Mutating a helical minibinder against a Myxococcota protein

The target was a putative secreted protein from Myxococcota, or possibly one domain of it: MRLARLARYALVPAAFALTFASGDALAKLAKGGDANVSFTATGPGGLKIVGTTSDLQVADGDKVVVTVPLKNLDTKIELRNKHMRDKYLEVDKYPDAVLTVARSEVKVPQSGEVSSEANGTMKIHGKEKNVRIKYTAKRNGDKIGVTGNVRLDIDDYGIEKPSFMGATVKRDVDVAVSFVVSDT

The starting design was a 93-residue minibinder: MSFKEDVEEVEKIFNDPKYEKLRKENPKIFKAMKFLFKLIKKLHKKIQKLKKEGDYENAEKVRKLYIKALGKMMQHLDYLMEIEDKRKKEKKQ

Folding the sequences together gives this model.
């Protein structure tokens, strides 16, 4: 058994290497710098409620997966942050917002920049919904700066509409993201 | 959260000793918030009364005033809480 393992290992690399050299040009994307995620909701009287986090993770395989941990989501008001984590997003149960996009939907510029759209699946609060993401990717060497936008409807994710003194925020939430990836 | 629970949370900023420095340093904002909070509570009672009387048209008119006053109070509250939270973070440094 052990001798057969060594023989298999030696035989496979040569054939696989030739196949590799002929076909696989796409580099894997990885996080390569700082990130910012911002949401904007509209509250009573038109009050803008803005929350941000710098926590963002990127994984690349058959699909590109962007994971945003919600534990550090910051509206600059500690009490609001607590209500968002505990009551609305239920971060102990559902710690992340996760966007999944087929790798084929992701355009990576060889130089300059590209603006495009992608279909993806957004998972928040235990619910998955199809979304259309608008993004711009700008290459600078082995770094690609990405900005993206999506409008979410919190009712789609089973999130109780935040309320205060009998008034609610609007169901639409605008999300803006900025992050850097590397394809080396 | 119920309306009553939200009222209790707002009352903490006026009464809880941990906000005393914030109150002393921002007297004009607290005066405006105190006025708005009293107004909001009165308008809420008016809305409930009109609904009990079946006067839904006037209840909606009063609710529009209520939402405007609440939005202004929340704007002041957000400003004060941001100041207080920043001060706490800077002291920990």

The site combined a hydrophobic surface, including target Pro44, Leu47, Ile77, Phe164 and Met165, with charged Lys76, Glu78 and Arg80. The binder met it mainly through helices 1 and 4. All structures and binding effects described here were computed, not measured. Each step mutated the parent sequence, meaning the best design up to that point.

Step 1. I40V shortened a helix 3 residue that grazed target Met165, while D78F replaced a helix 4 aspartate that touched target Ile77 and formed a salt bridge with Arg80. Predicted binding was improved, and both mutations were carried forward. Binder Phe78 lay against target Leu47 and Ile77, and binder Leu77 reached target Phe164. Hydrophobic burial plausibly outweighed the lost salt bridge, though neither mutation was tested alone.

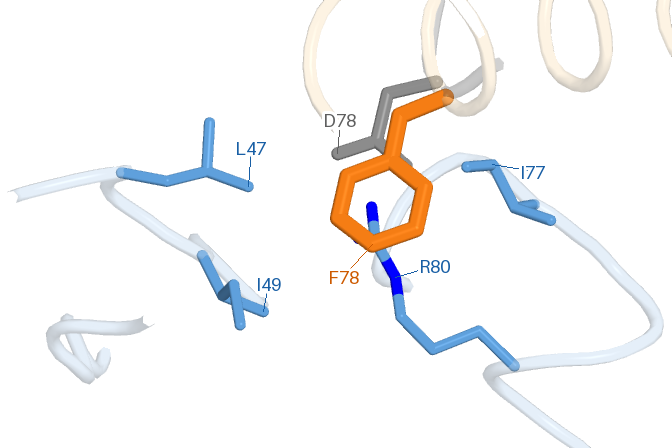
D78F, with the old side chain gray, the new one orange, and target Leu47, Ile49, Ile77 and Arg80 blue. Dashes in these pictures mark polar contacts in a single prediction; the description keeps to bonds found in a majority of the models.

Step 2. On helix 4, I67N and M81F changed residues resting on target Pro44 and Ile77, respectively. The pair was predicted to be neutral and was not kept. Binder Asn67 traded its packing for a backbone hydrogen bond with target Gly45, perhaps an even exchange, while binder Phe81 still met target Ile77.

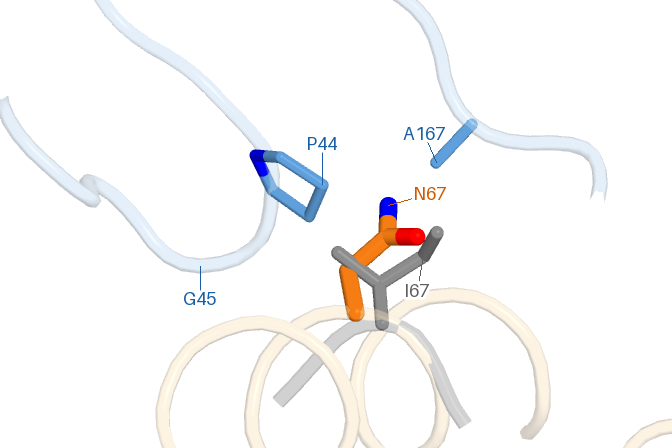
I67N beside target Pro44, Gly45 and Ala167.

Step 3. I67A trimmed the isoleucine on target Pro44, and G71V enlarged a helix 4 glycine that skimmed target Pro44 and Leu47. The variant scored below the parent sequence. The valine reached Pro44, but binder positions 67 and 70 both lost it, suggesting a poor trade in packing.

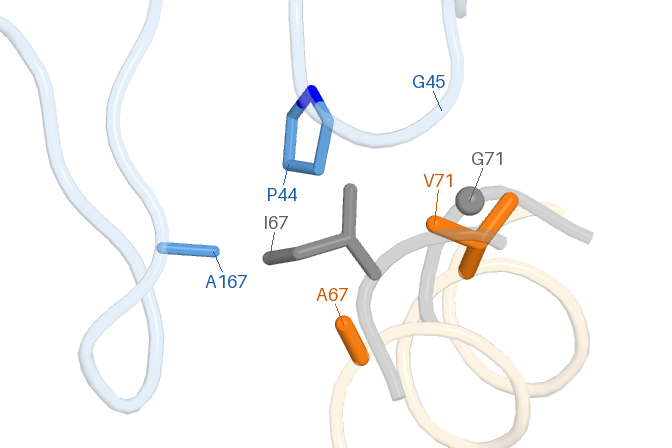
G71V and I67A near target Pro44, Gly45 and Ala167.

Step 4. G71F changed the same glycine, while D6M replaced a helix 1 aspartate that touched target Phe164 and Met165 and hydrogen-bonded to the latter's backbone. Predicted affinity decreased sharply. The binder could not be placed reliably, so crowding by the ring and loss of the hydrogen bond are only guesses at the cause.

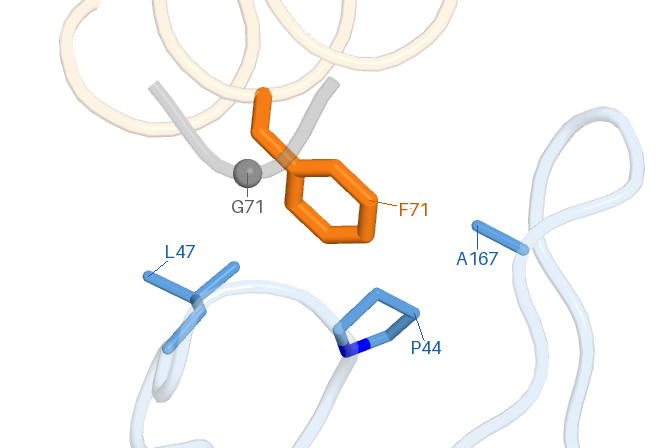
G71F with target Pro44, Leu47 and Ala167.

Step 5. M1E altered the binder's first residue, which brushed target Lys87, and M74W replaced a helix 4 methionine nestled against target Pro44, Leu47 and Phe164. This was a far poorer predicted binder. The glutamate formed a salt bridge with Lys87, but the tryptophan exchanged Pro44 for target Ile77, and binder Asp85 lost target Glu78. The rigid indole may have fitted less well than a flexible methionine.

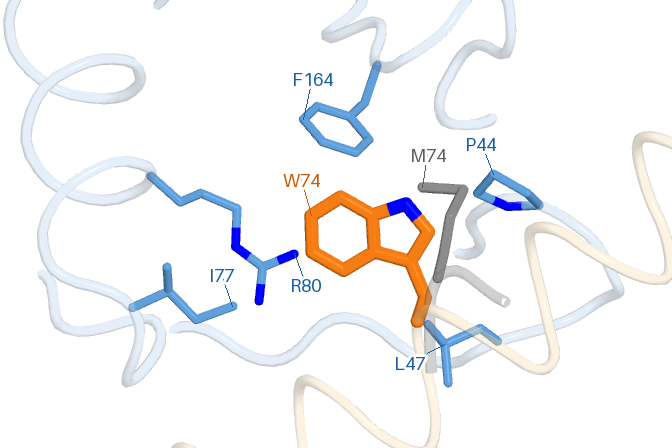
M74W among target Pro44, Leu47, Ile77 and Phe164.

Step 6. F78W enlarged the ring on target Leu47 and Ile77, and E82Q neutralized a helix 4 glutamate lying against target Lys76. Predicted binding was greatly reduced. The glutamine kept its contact, whereas the tryptophan left Leu47 to lie along target Thr75, Lys76 and Ile77. Binder Asp85 again lost target Glu78. The larger ring possibly suited this patch poorly.

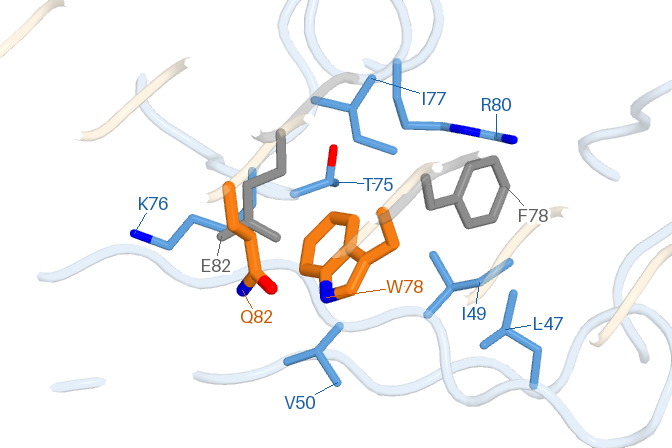
F78W and E82Q with target Leu47, Thr75, Lys76 and Ile77.

Step 7. V10W enlarged a helix 1 valine touching target Phe164, and F78V removed the ring from target Leu47 and Ile77. The design scored far below the parent sequence. It docked differently, with the tryptophan on target Pro44 and Gly45 and the new valine on target Leu79 and Arg80. Redistributing bulk probably spoiled the original shape match.

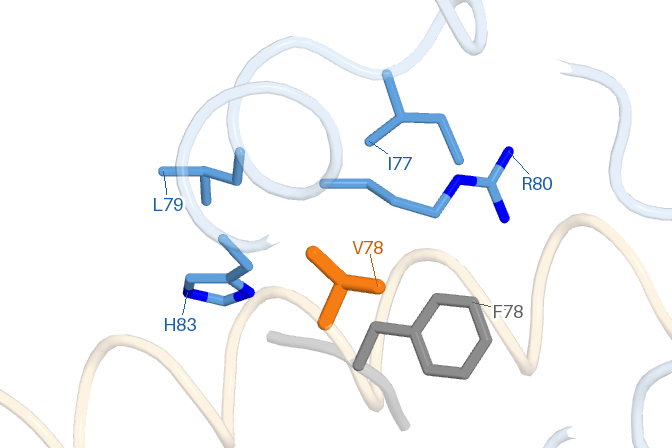
F78V, with the old binder laid onto the new pose, near target Ile77, Leu79, Arg80 and His83.

Step 8. D6Y and D85Y replaced aspartates on helices 1 and 4 that hydrogen-bonded to the backbones of target Met165 and Glu78, respectively. Together they were predicted to be deleterious. Binder Tyr6 bonded instead to the backbone of target Ser163, while binder Tyr85 bonded to target Asp74 and spread across Lys76, Ile77 and Glu78. These gains apparently did not repay the original bonds.

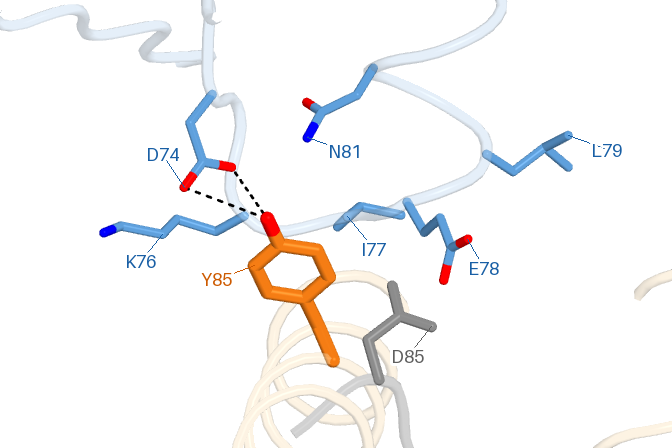
D85Y beside target Asp74, Lys76, Ile77 and Glu78.

Step 9. L70Y replaced a helix 4 leucine contacting target Pro44 and Met165, alongside E82Q next to target Lys76. Predicted affinity decreased steeply. The binder shifted, its Tyr70 touching target Ala167 and hydrogen-bonding to the Phe164 backbone, while its Gln82 had no lasting partner. Several helix 4 contacts disappeared, suggesting that tyrosine could not fit where leucine had.

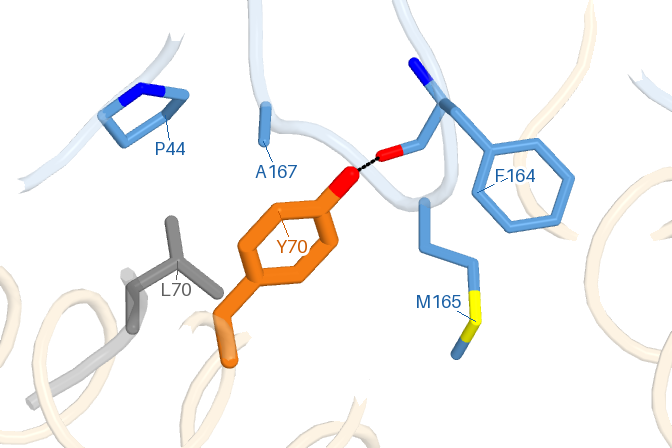
L70Y with target Pro44, Phe164, Met165 and Ala167.

Step 10. V10I extended the valine on target Phe164, and M73Y replaced a helix 4 methionine in glancing contact with target Phe164 and Met165. The result was a much poorer predicted binder. The isoleucine added Met165, the tyrosine stayed peripheral, and binder Leu70 lost target Pro44. These modest changes do not explain so large a drop.

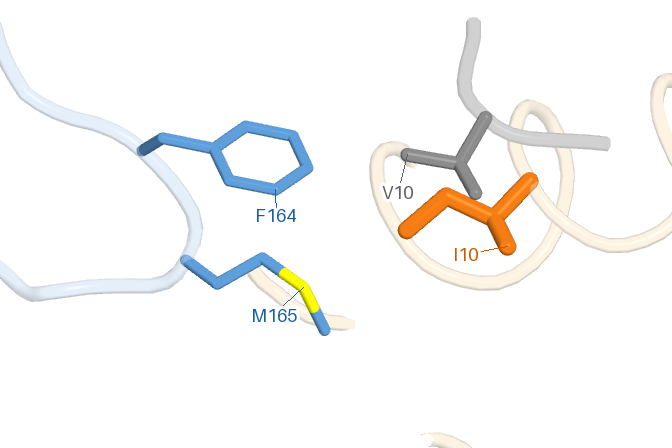
V10I beside target Phe164 and Met165.

Step 11. D6I replaced the aspartate bonded to target Met165, and I67Y the isoleucine on target Pro44. Predicted binding was strongly reduced. Binder Tyr67 touched target Ala167 and made a backbone bond with Gly45. Binder Ile6 kept its packing, but nearby Val10 lost target Phe164. An isoleucine side chain cannot hydrogen-bond, which may have contributed.

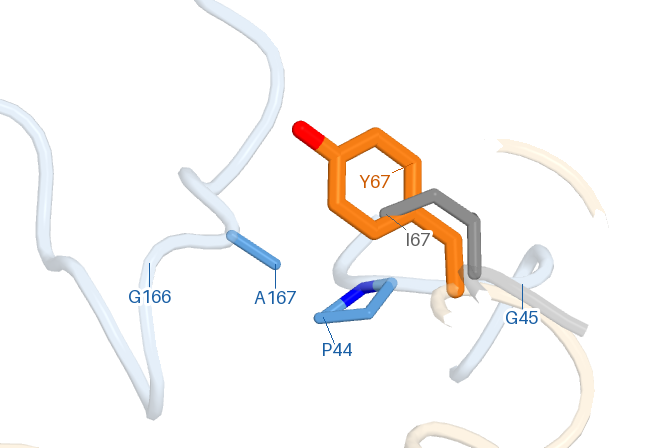
I67Y near target Pro44, Gly45, Gly166 and Ala167.

Step 12. Q75Y changed a helix 4 glutamine on target Leu47, and E82K reversed the charge beside target Lys76. Predicted binding was essentially unchanged, so the parent sequence stayed. The tyrosine retained Leu47, and the lysine touched target Lys76 and Ile77. Extra packing may have offset repulsion from nearby target Arg80.

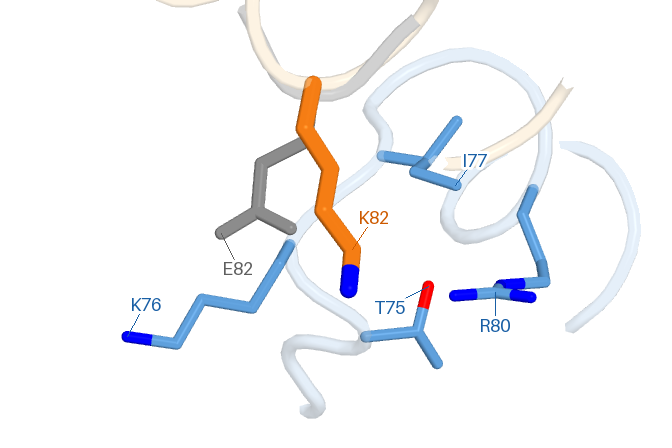
E82K with target Thr75, Lys76, Ile77 and Arg80.

Step 13. I67L and L77I swapped isomers at helix 4 positions touching target Pro44 and Phe164, respectively. The variant scored about level with the parent sequence and was set aside. Binder Leu67 made a backbone bond with target Gly45, and binder Ile77 had no persistent contact, so neither original contact appeared essential.

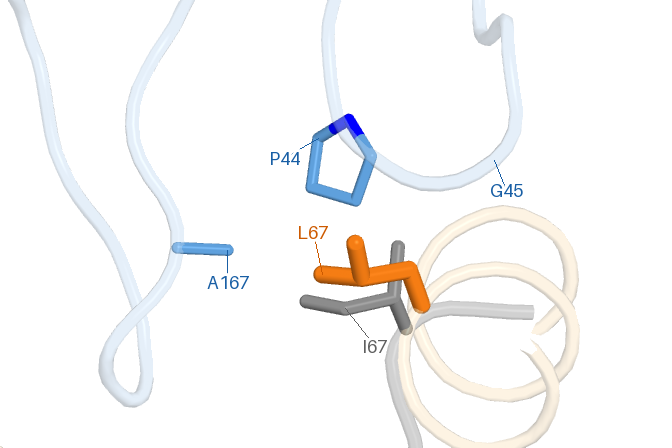
I67L beside target Pro44, Gly45 and Ala167.

Step 14. L70G removed the side chain on target Pro44 and Met165, and D85G the one bonded to target Glu78. The combination was predicted to be highly deleterious. Neither glycine held a contact, although a few formed elsewhere. Lost packing, a lost hydrogen bond and glycine's tendency to loosen helices could all have mattered.

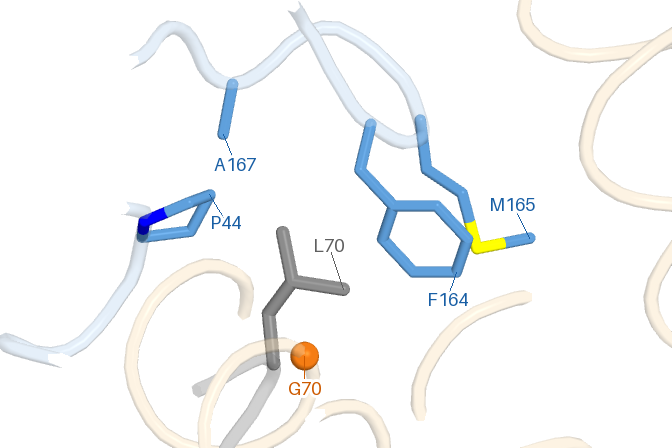
L70G with target Pro44, Phe164, Met165 and Ala167.

Step 15. Q75L replaced the glutamine on target Leu47, and E82D shortened the glutamate against target Lys76. A large decrease in predicted affinity followed. The leucine kept Leu47 and the aspartate formed a salt bridge with Lys76, but binder Asp85 and Leu77 lost target Glu78 and Phe164, respectively. The new ion pair may have come at its neighbours' expense.

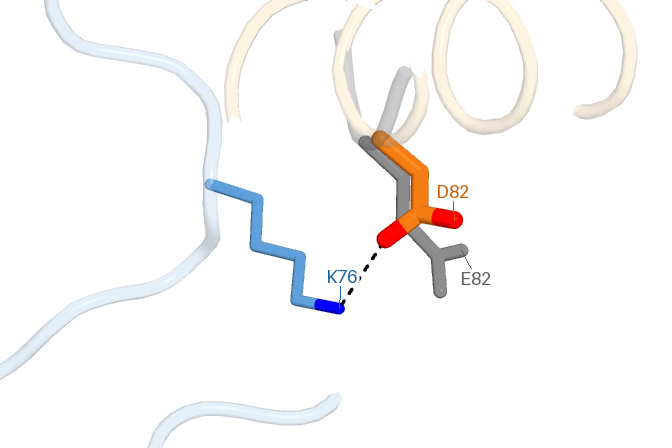
E82D, with the old binder laid onto the new pose, beside target Lys76.

Step 16. M1S changed the residue brushing target Lys87, and E9F replaced a helix 1 glutamate with no regular target partner. This was a better predicted binder and became the parent sequence. The serine remained marginal, while the phenylalanine settled against target Leu79 and Phe164. That added hydrophobic cover is the likely reason, although the mutations were not separated.

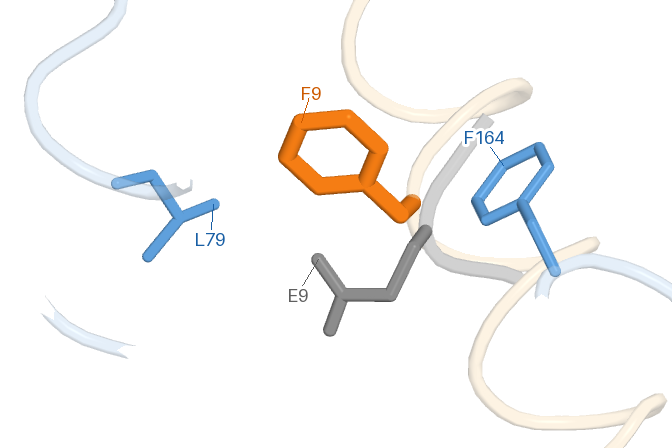
E9F with target Leu79 and Phe164.

Step 17. F37Y added a hydroxyl to a helix 3 ring grazing target Met165, and E82Q again neutralized the glutamate on target Lys76. The pair was predicted to be neutral and was not adopted. The tyrosine stayed peripheral and the glutamine touched target Lys76 and Ile77, suggesting that the negative charge was dispensable.

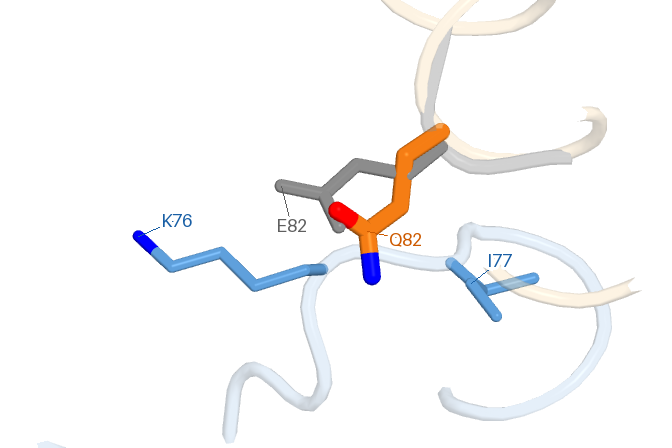
E82Q beside target Lys76 and Ile77.

The best design came from step 16 and carried M1S, E9F, I40V and D78F. It was a far better predicted binder than the start, with a confidently modelled interface.

Its sequence was: SSFKEDVEFVEKIFNDPKYEKLRKENPKIFKAMKFLFKLVKKLHKKIQKLKKEGDYENAEKVRKLYIKALGKMMQHLFYLMEIEDKRKKEKKQ

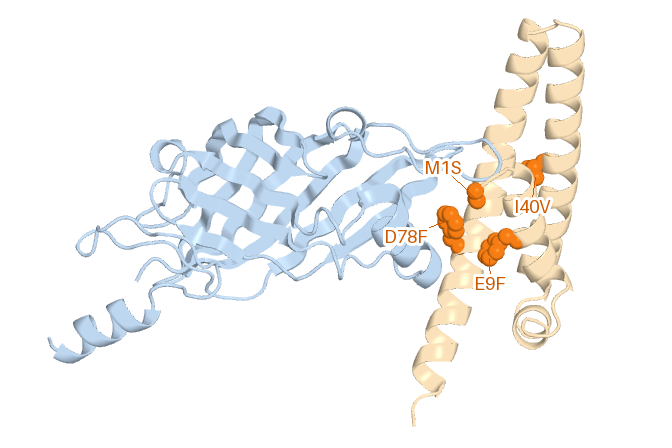
The final complex, with the target pale blue, the binder pale orange and side chains that differ from the start as orange spheres.

Against this target, the predictions favored a snug aliphatic core flanked by aromatic rings. Binder Val10, Leu70 and Met74 together covered target Pro44, Leu47, Phe164 and Met165. On either side, binder Phe9 spanned target Leu79 and Phe164, and binder Phe78 covered target Leu47 and Ile77. The predictions also favored aspartates at binder positions 6 and 85, hydrogen-bonded to the backbones of target Met165 and Glu78. Binder positions 67, 75, 77, 81 and 82 tolerated some substitutions.

Because mutations came in pairs, the cautions are inferences. The predictions disfavored tryptophan at binder positions 10, 74 and 78, valine at 78, tyrosine or glycine at 70, added bulk at 71, and replacing either anchoring aspartate. A new salt bridge was no guarantee of better predicted binding, whereas both improvements added hydrophobic contact while preserving the bonds to the target's backbone.